Mutations in a minibinder against a CARD domain-containing protein from Testudinoidea

Target sequence: FRHSLTILLNPAGSGGKGQQPEPSDSATGKEEEHFVDRYRVQLIERTTPVEPILDLLHGTVLDNEQYQTIRSGSTSQEKMRKLYQLMPSWNKKCKDQFYEALKAKNRFLIEDLEGN

Starting binder sequence: SRAKRAKLLELQDNFIQYVRSLRDDLRETAARLGVDYDAFLAQLEAEHAAGRVSIATLRRQLEQYARIVTSHGGSLDYALRIVRKMFAELDAQ

All structures and effects described here were computed, and none was measured in an experiment.

1. Y18Q+L22H made predicted binding much weaker than in the starting design, the first parent. In the binder's first helix, Y18 had packed against target F108, L109 and D112 and hydrogen-bonded to D112, while L22 lay against target R46. The mutant could not be placed on the target with confidence, so its contacts were unknown. Glutamine can form hydrogen bonds but lacks tyrosine's broad ring, which may explain part of the loss.

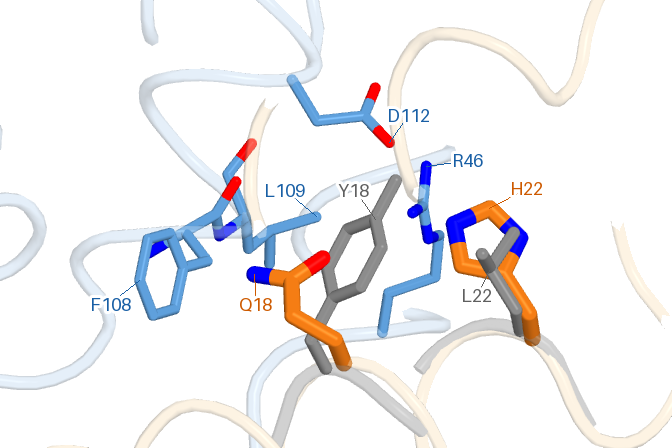
Y18Q+L22H overlaid on the parent's pose near target R46, F108, L109 and D112, with old side chains gray, new ones orange and target residues blue. The close-ups each come from a single predicted structure, whose polar contacts are dashed; some don't hold up in repeat predictions, and the text doesn't count them.

2. Y78P+M86F was far superior by the score and became the parent. Both positions lay in the binder's fourth helix. Proline, like the tyrosine before it, only grazed target D112, and F86 took over methionine's packing against target F108. Elsewhere, binder R81 gained hydrogen bonds to the backbone of target E111 and D112, while binder L11 lost contact with F108. Pairing two aromatic rings may have helped, but the contributions of the two mutations could not be separated.

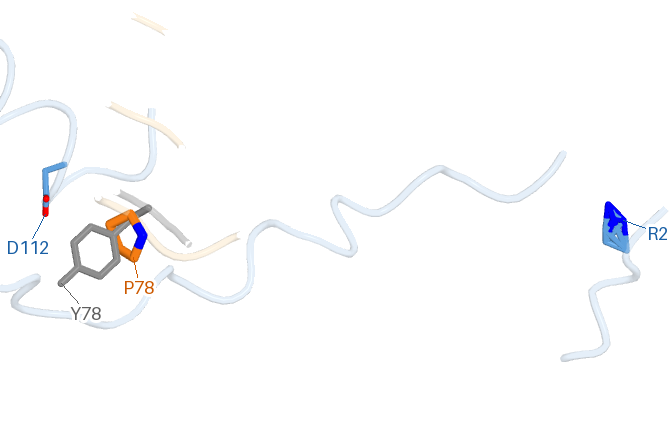
Y78P, shown with target R2 and D112.

3. With Y18H+S21Q+F86I, the modelled interface deteriorated sharply. No reliable pose emerged, and the parent was kept. Binder S21 had packed against target R46 and hydrogen-bonded to it through both backbone and side chain, a close approach that a longer glutamine might not allow. The other two mutations shrank or removed the rings that had met target F108.

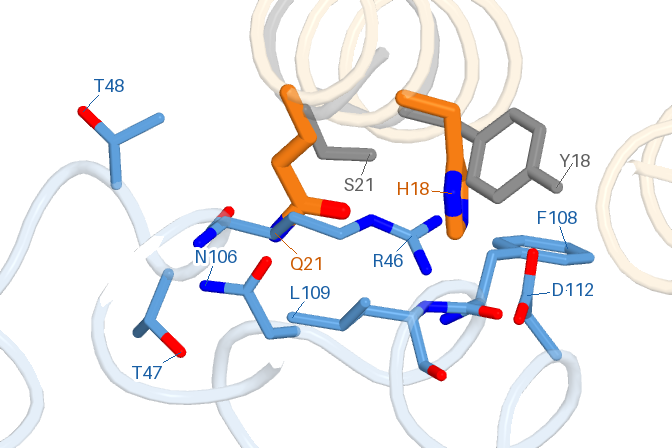
Y18H+S21Q on the parent's pose, with target residues including R46, F108, L109 and D112.

4. Y18A+P78I was far inferior by the score. Alanine removed both the ring that had covered target F108 and L109 and the hydroxyl available to D112. Binder P78 had made little contact, so position 18 was the likelier cause, although the model gave no dependable arrangement in which to check this.

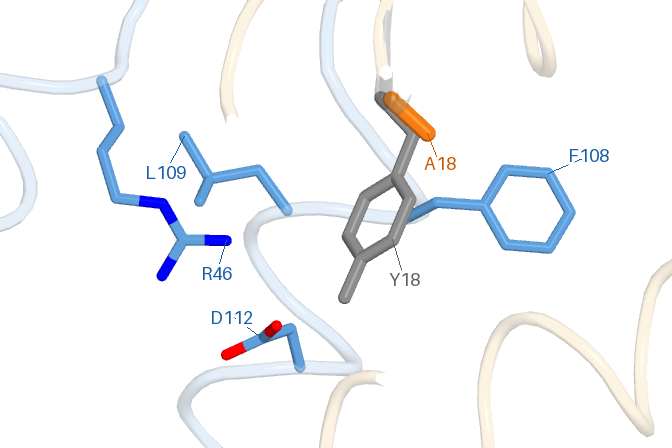
Y18A on the parent's pose beside target R46, F108, L109 and D112.

5. The modelled interaction became much weaker with Q17D+A79L+K85M. In the parent, binder Q17 only brushed target T48, K105 and N106, and A79 was similarly marginal at target D112. Binder K85, however, formed a salt bridge with target E111, which neutral methionine cannot do. That loss was a plausible contributor, but the mutant's position on the target was too uncertain to show it.

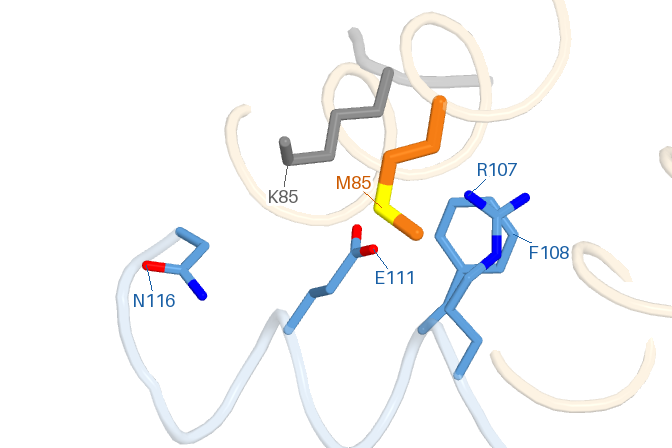
K85M on the parent's pose, with target R107, F108, E111 and N116.

6. R20W+L22M+A79S improved the modelled interface, and all three mutations were carried into the next parent. Binder R20 had packed only against target T48, whereas W20 reached R46, T47, T48, S76 and Q77. M22 made less contact with R46 than leucine had, and position 79 remained at the edge of target D112. Binder R23 gained a hydrogen bond to the backbone of target E45, though binder D24 now lay near the like charge of that glutamate. The broad indole ring was the most apparent source of the gain, but it was not tested alone.

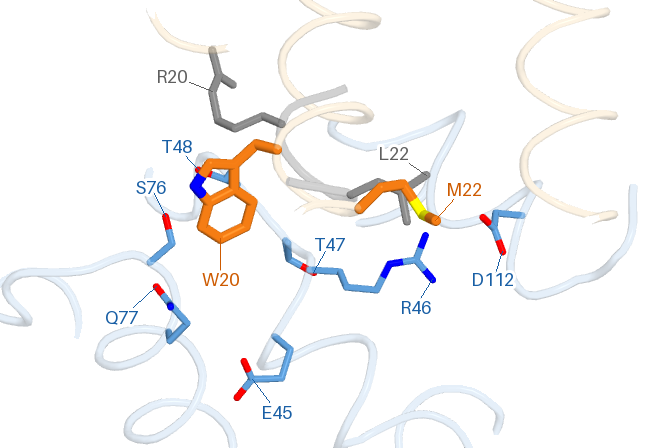
R20W+L22M among target E45, R46, T47, T48, S76, Q77 and D112.

7. Q17Y+R81L+I82Y left predicted binding far weaker than that of the new parent, with no trustworthy pose. Binder Q17 had by then come to rest against target P49. Binder R81 had hydrogen-bonded to the backbone of target E111, D112 and N116, and leucine has no side-chain donors to replace it. Binder I82 had fitted against target F108, E111 and D112, where tyrosine may have been too bulky.

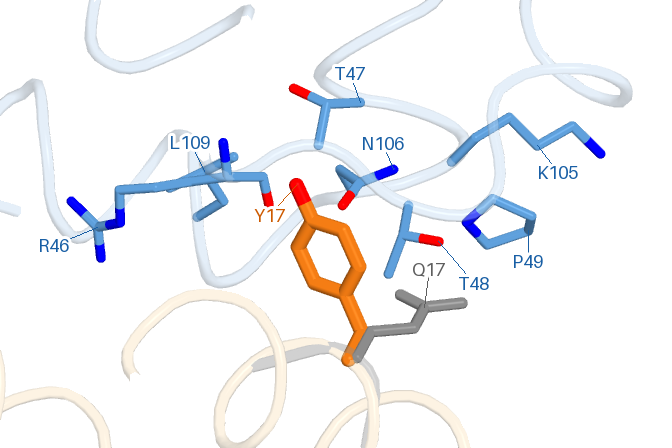
Q17Y on the parent's pose, with target residues including T48, P49, K105 and N106.

8. S21F+K85V scored as greatly inferior to the parent. The backbone of binder S21 had been close enough to hydrogen-bond with target R46, so a phenyl ring there may have forced the chains apart. Valine at 85 also gave up the charge that paired with target E111. Either change could account for the lack of a confident placement.

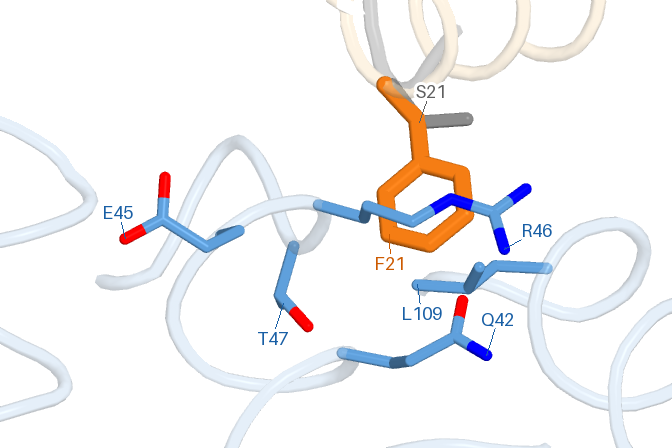
S21F on the parent's pose near target Q42, E45, R46, T47 and L109.

9. After Y18E+S79A, the modelled interaction was much weaker, and its geometry was uncertain. S79A merely restored the alanine that earlier parents had tolerated at the edge of the site, which pointed to Y18E as the main cause. Glutamate removed the aromatic surface from target F108 and L109 and would bring a negative charge toward target D112.

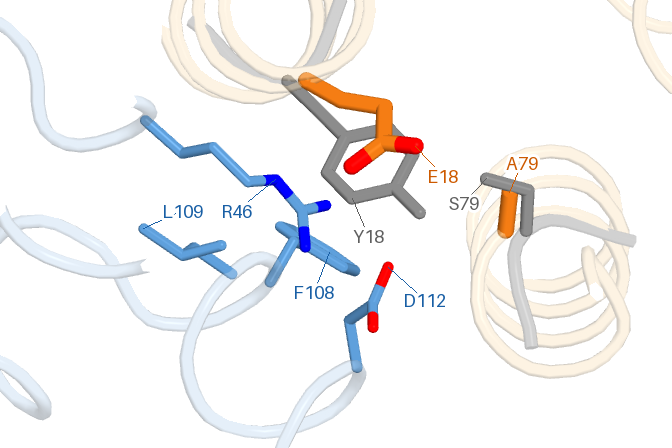
Y18E+S79A on the parent's pose, with target R46, F108, L109 and D112.

10. S21V+E89D caused a large deterioration of the modelled interface, leaving no reliable pose. Branched valine may have crowded target R46 where the binder's serine had fitted. Binder E89 had formed a salt bridge with target R107, and aspartate keeps the charge but has a shorter reach. Which of these modest chemical changes mattered was unresolved.

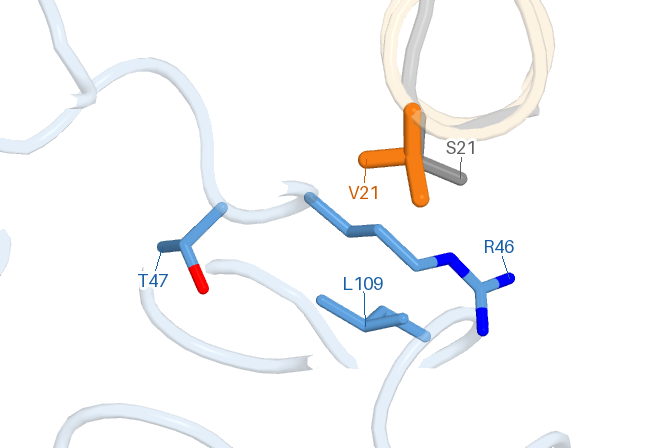
S21V on the parent's pose beside target R46, T47 and L109.

11. Predicted binding fell steeply with Y18K+R81E+F86H. Lysine at 18 might in principle pair with target D112, but it offers no ring to F108 and L109. Glutamate at 81 put a hydrogen-bond acceptor where the target backbone had taken bonds from arginine, close to acidic E111 and D112. Histidine at 86 made another partner of F108 smaller and more polar. The model did not settle on a binding mode.

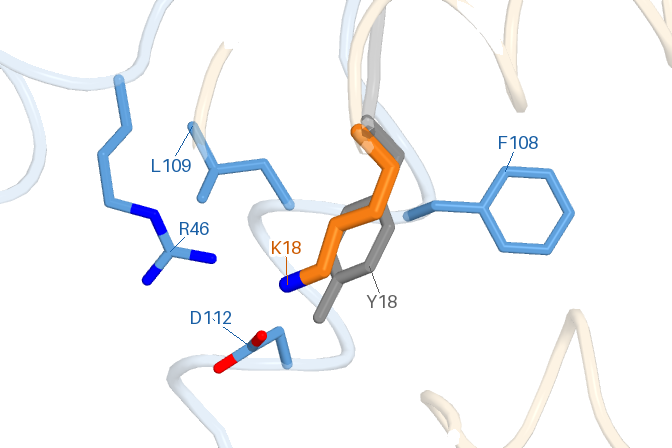
Y18K on the parent's pose, with target R46, F108, L109 and D112.

12. R81I+F86L was also far inferior by the score. Isoleucine could not reproduce the hydrogen bonds of binder R81 to the target's C-terminal backbone, and leucine kept the hydrophobic character of F86 without its ring. Although Y18 and W20 were intact, no credible pose remained, suggesting that the first helix's contacts were not sufficient by themselves.

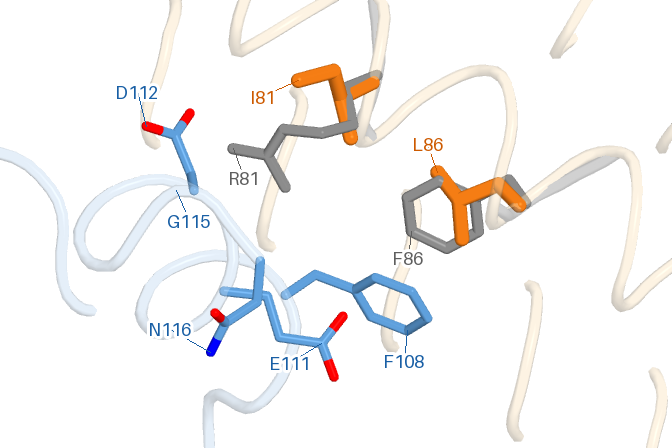
R81I+F86L on the parent's pose near target F108, E111, D112, G115 and N116.

13. Q17R+Y18T weakened the modelled interaction greatly, and the binder could not be positioned reliably. Arginine replaced the glutamine lying on target P49 and added positive charge in the vicinity of target K105. Threonine retained a hydroxyl at 18, but was probably too short either to reach target D112 or to cover F108 and L109.

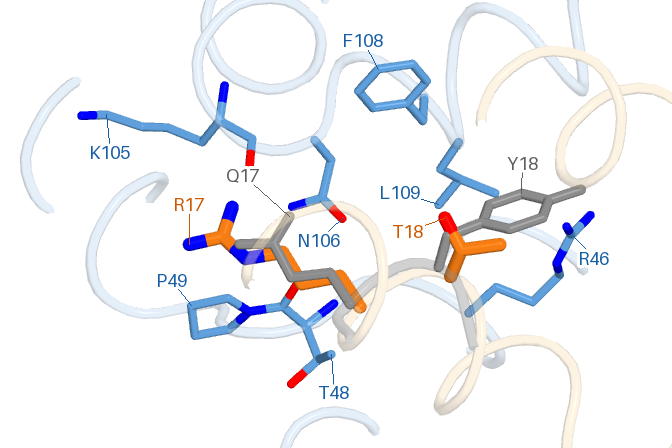
Q17R+Y18T on the parent's pose, with target residues including P49, K105, F108 and L109.

14. With Y18Q+F86Q, predicted binding was much weaker. The two binder rings that had packed against target F108 both became polar amides. The resulting model was too uncertain to yield contacts, as might be expected if burying F108 helped hold the complex together.

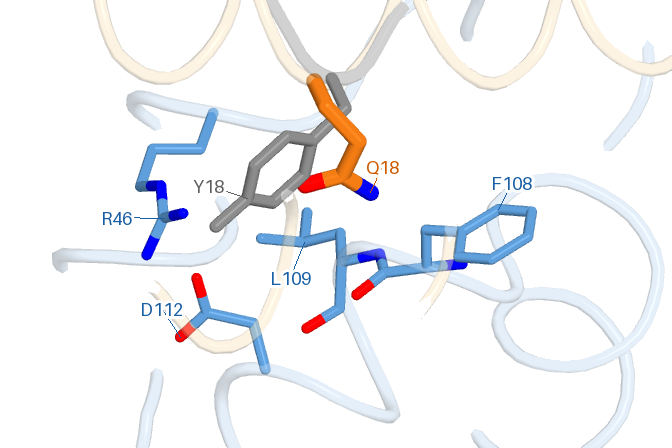
Y18Q on the parent's pose beside target R46, F108, L109 and D112.

15. The modelled interface deteriorated severely with Y18R+M22F+I82V and had no well-defined pose. Arginine, like lysine, offered target D112 an opposite charge at the cost of the tyrosine ring. Binder M22 had only skimmed target R46 and D112, so its contacts said little about how phenylalanine would fit. Valine at 82 trimmed a side chain that had packed against target F108, E111 and D112.

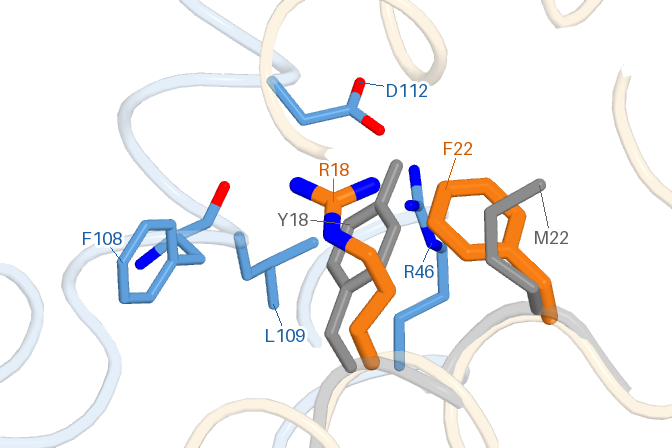
Y18R+M22F on the parent's pose, with target R46, F108, L109 and D112.

16. R23E+I82Y proved far inferior by the score, again without a dependable placement. Binder R23 had hydrogen-bonded to the backbone of target E45. Glutamate could not donate that bond and added negative charge where binder D24 already approached E45. Tyrosine at 82 may also have crowded target F108, E111 and D112, as suspected in mutant 7.

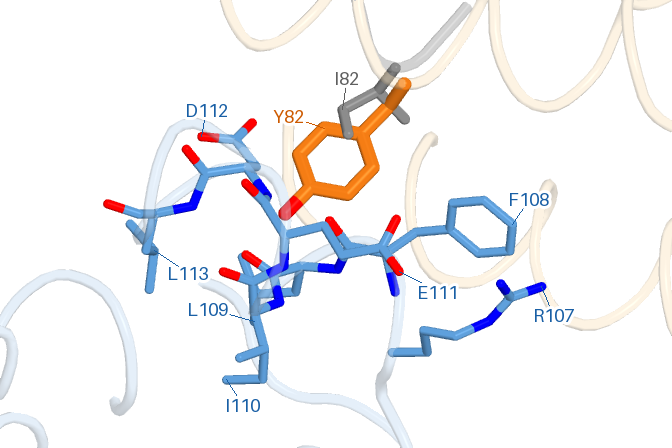
I82Y on the parent's pose, with target residues including F108, E111 and D112.

The best design was mutant 6, which carried R20W+L22M+Y78P+A79S+M86F. It had a confidently modelled interface and was far superior to the starting design by the score.

Final binder sequence: SRAKRAKLLELQDNFIQYVWSMRDDLRETAARLGVDYDAFLAQLEAEHAAGRVSIATLRRQLEQYARIVTSHGGSLDPSLRIVRKFFAELDAQ

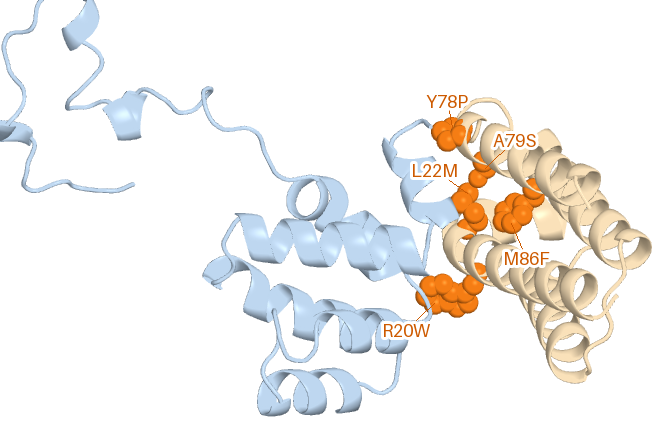
The final complex, with the target pale blue, the binder pale orange and the side chains that differ from the start as orange spheres.

The predictions favor a binder that surrounds target F108 with aromatic and hydrophobic side chains: tyrosine at 18, isoleucine at 82 and phenylalanine at 86, with N14 also packing there. Y18 additionally covers L109 and hydrogen-bonds to D112, and every mutant lacking it fared much worse. At the target's R46 to T48 stretch, the predictions favor a broad ring at binder position 20, reaching S76 and Q77, beside a small serine at 21. Around these patches, they favor arginines at 23 and 81 to donate hydrogen bonds to the target backbone, with K85 paired to target E111 and E89 to target R107.

The changes to avoid appear to be losing the ring at 18, enlarging 21, resizing 82, putting smaller or polar residues at 86, and removing, reversing or shortening the charged side chains. Because every mutant combined several mutations, these preferences for single positions remain inferences.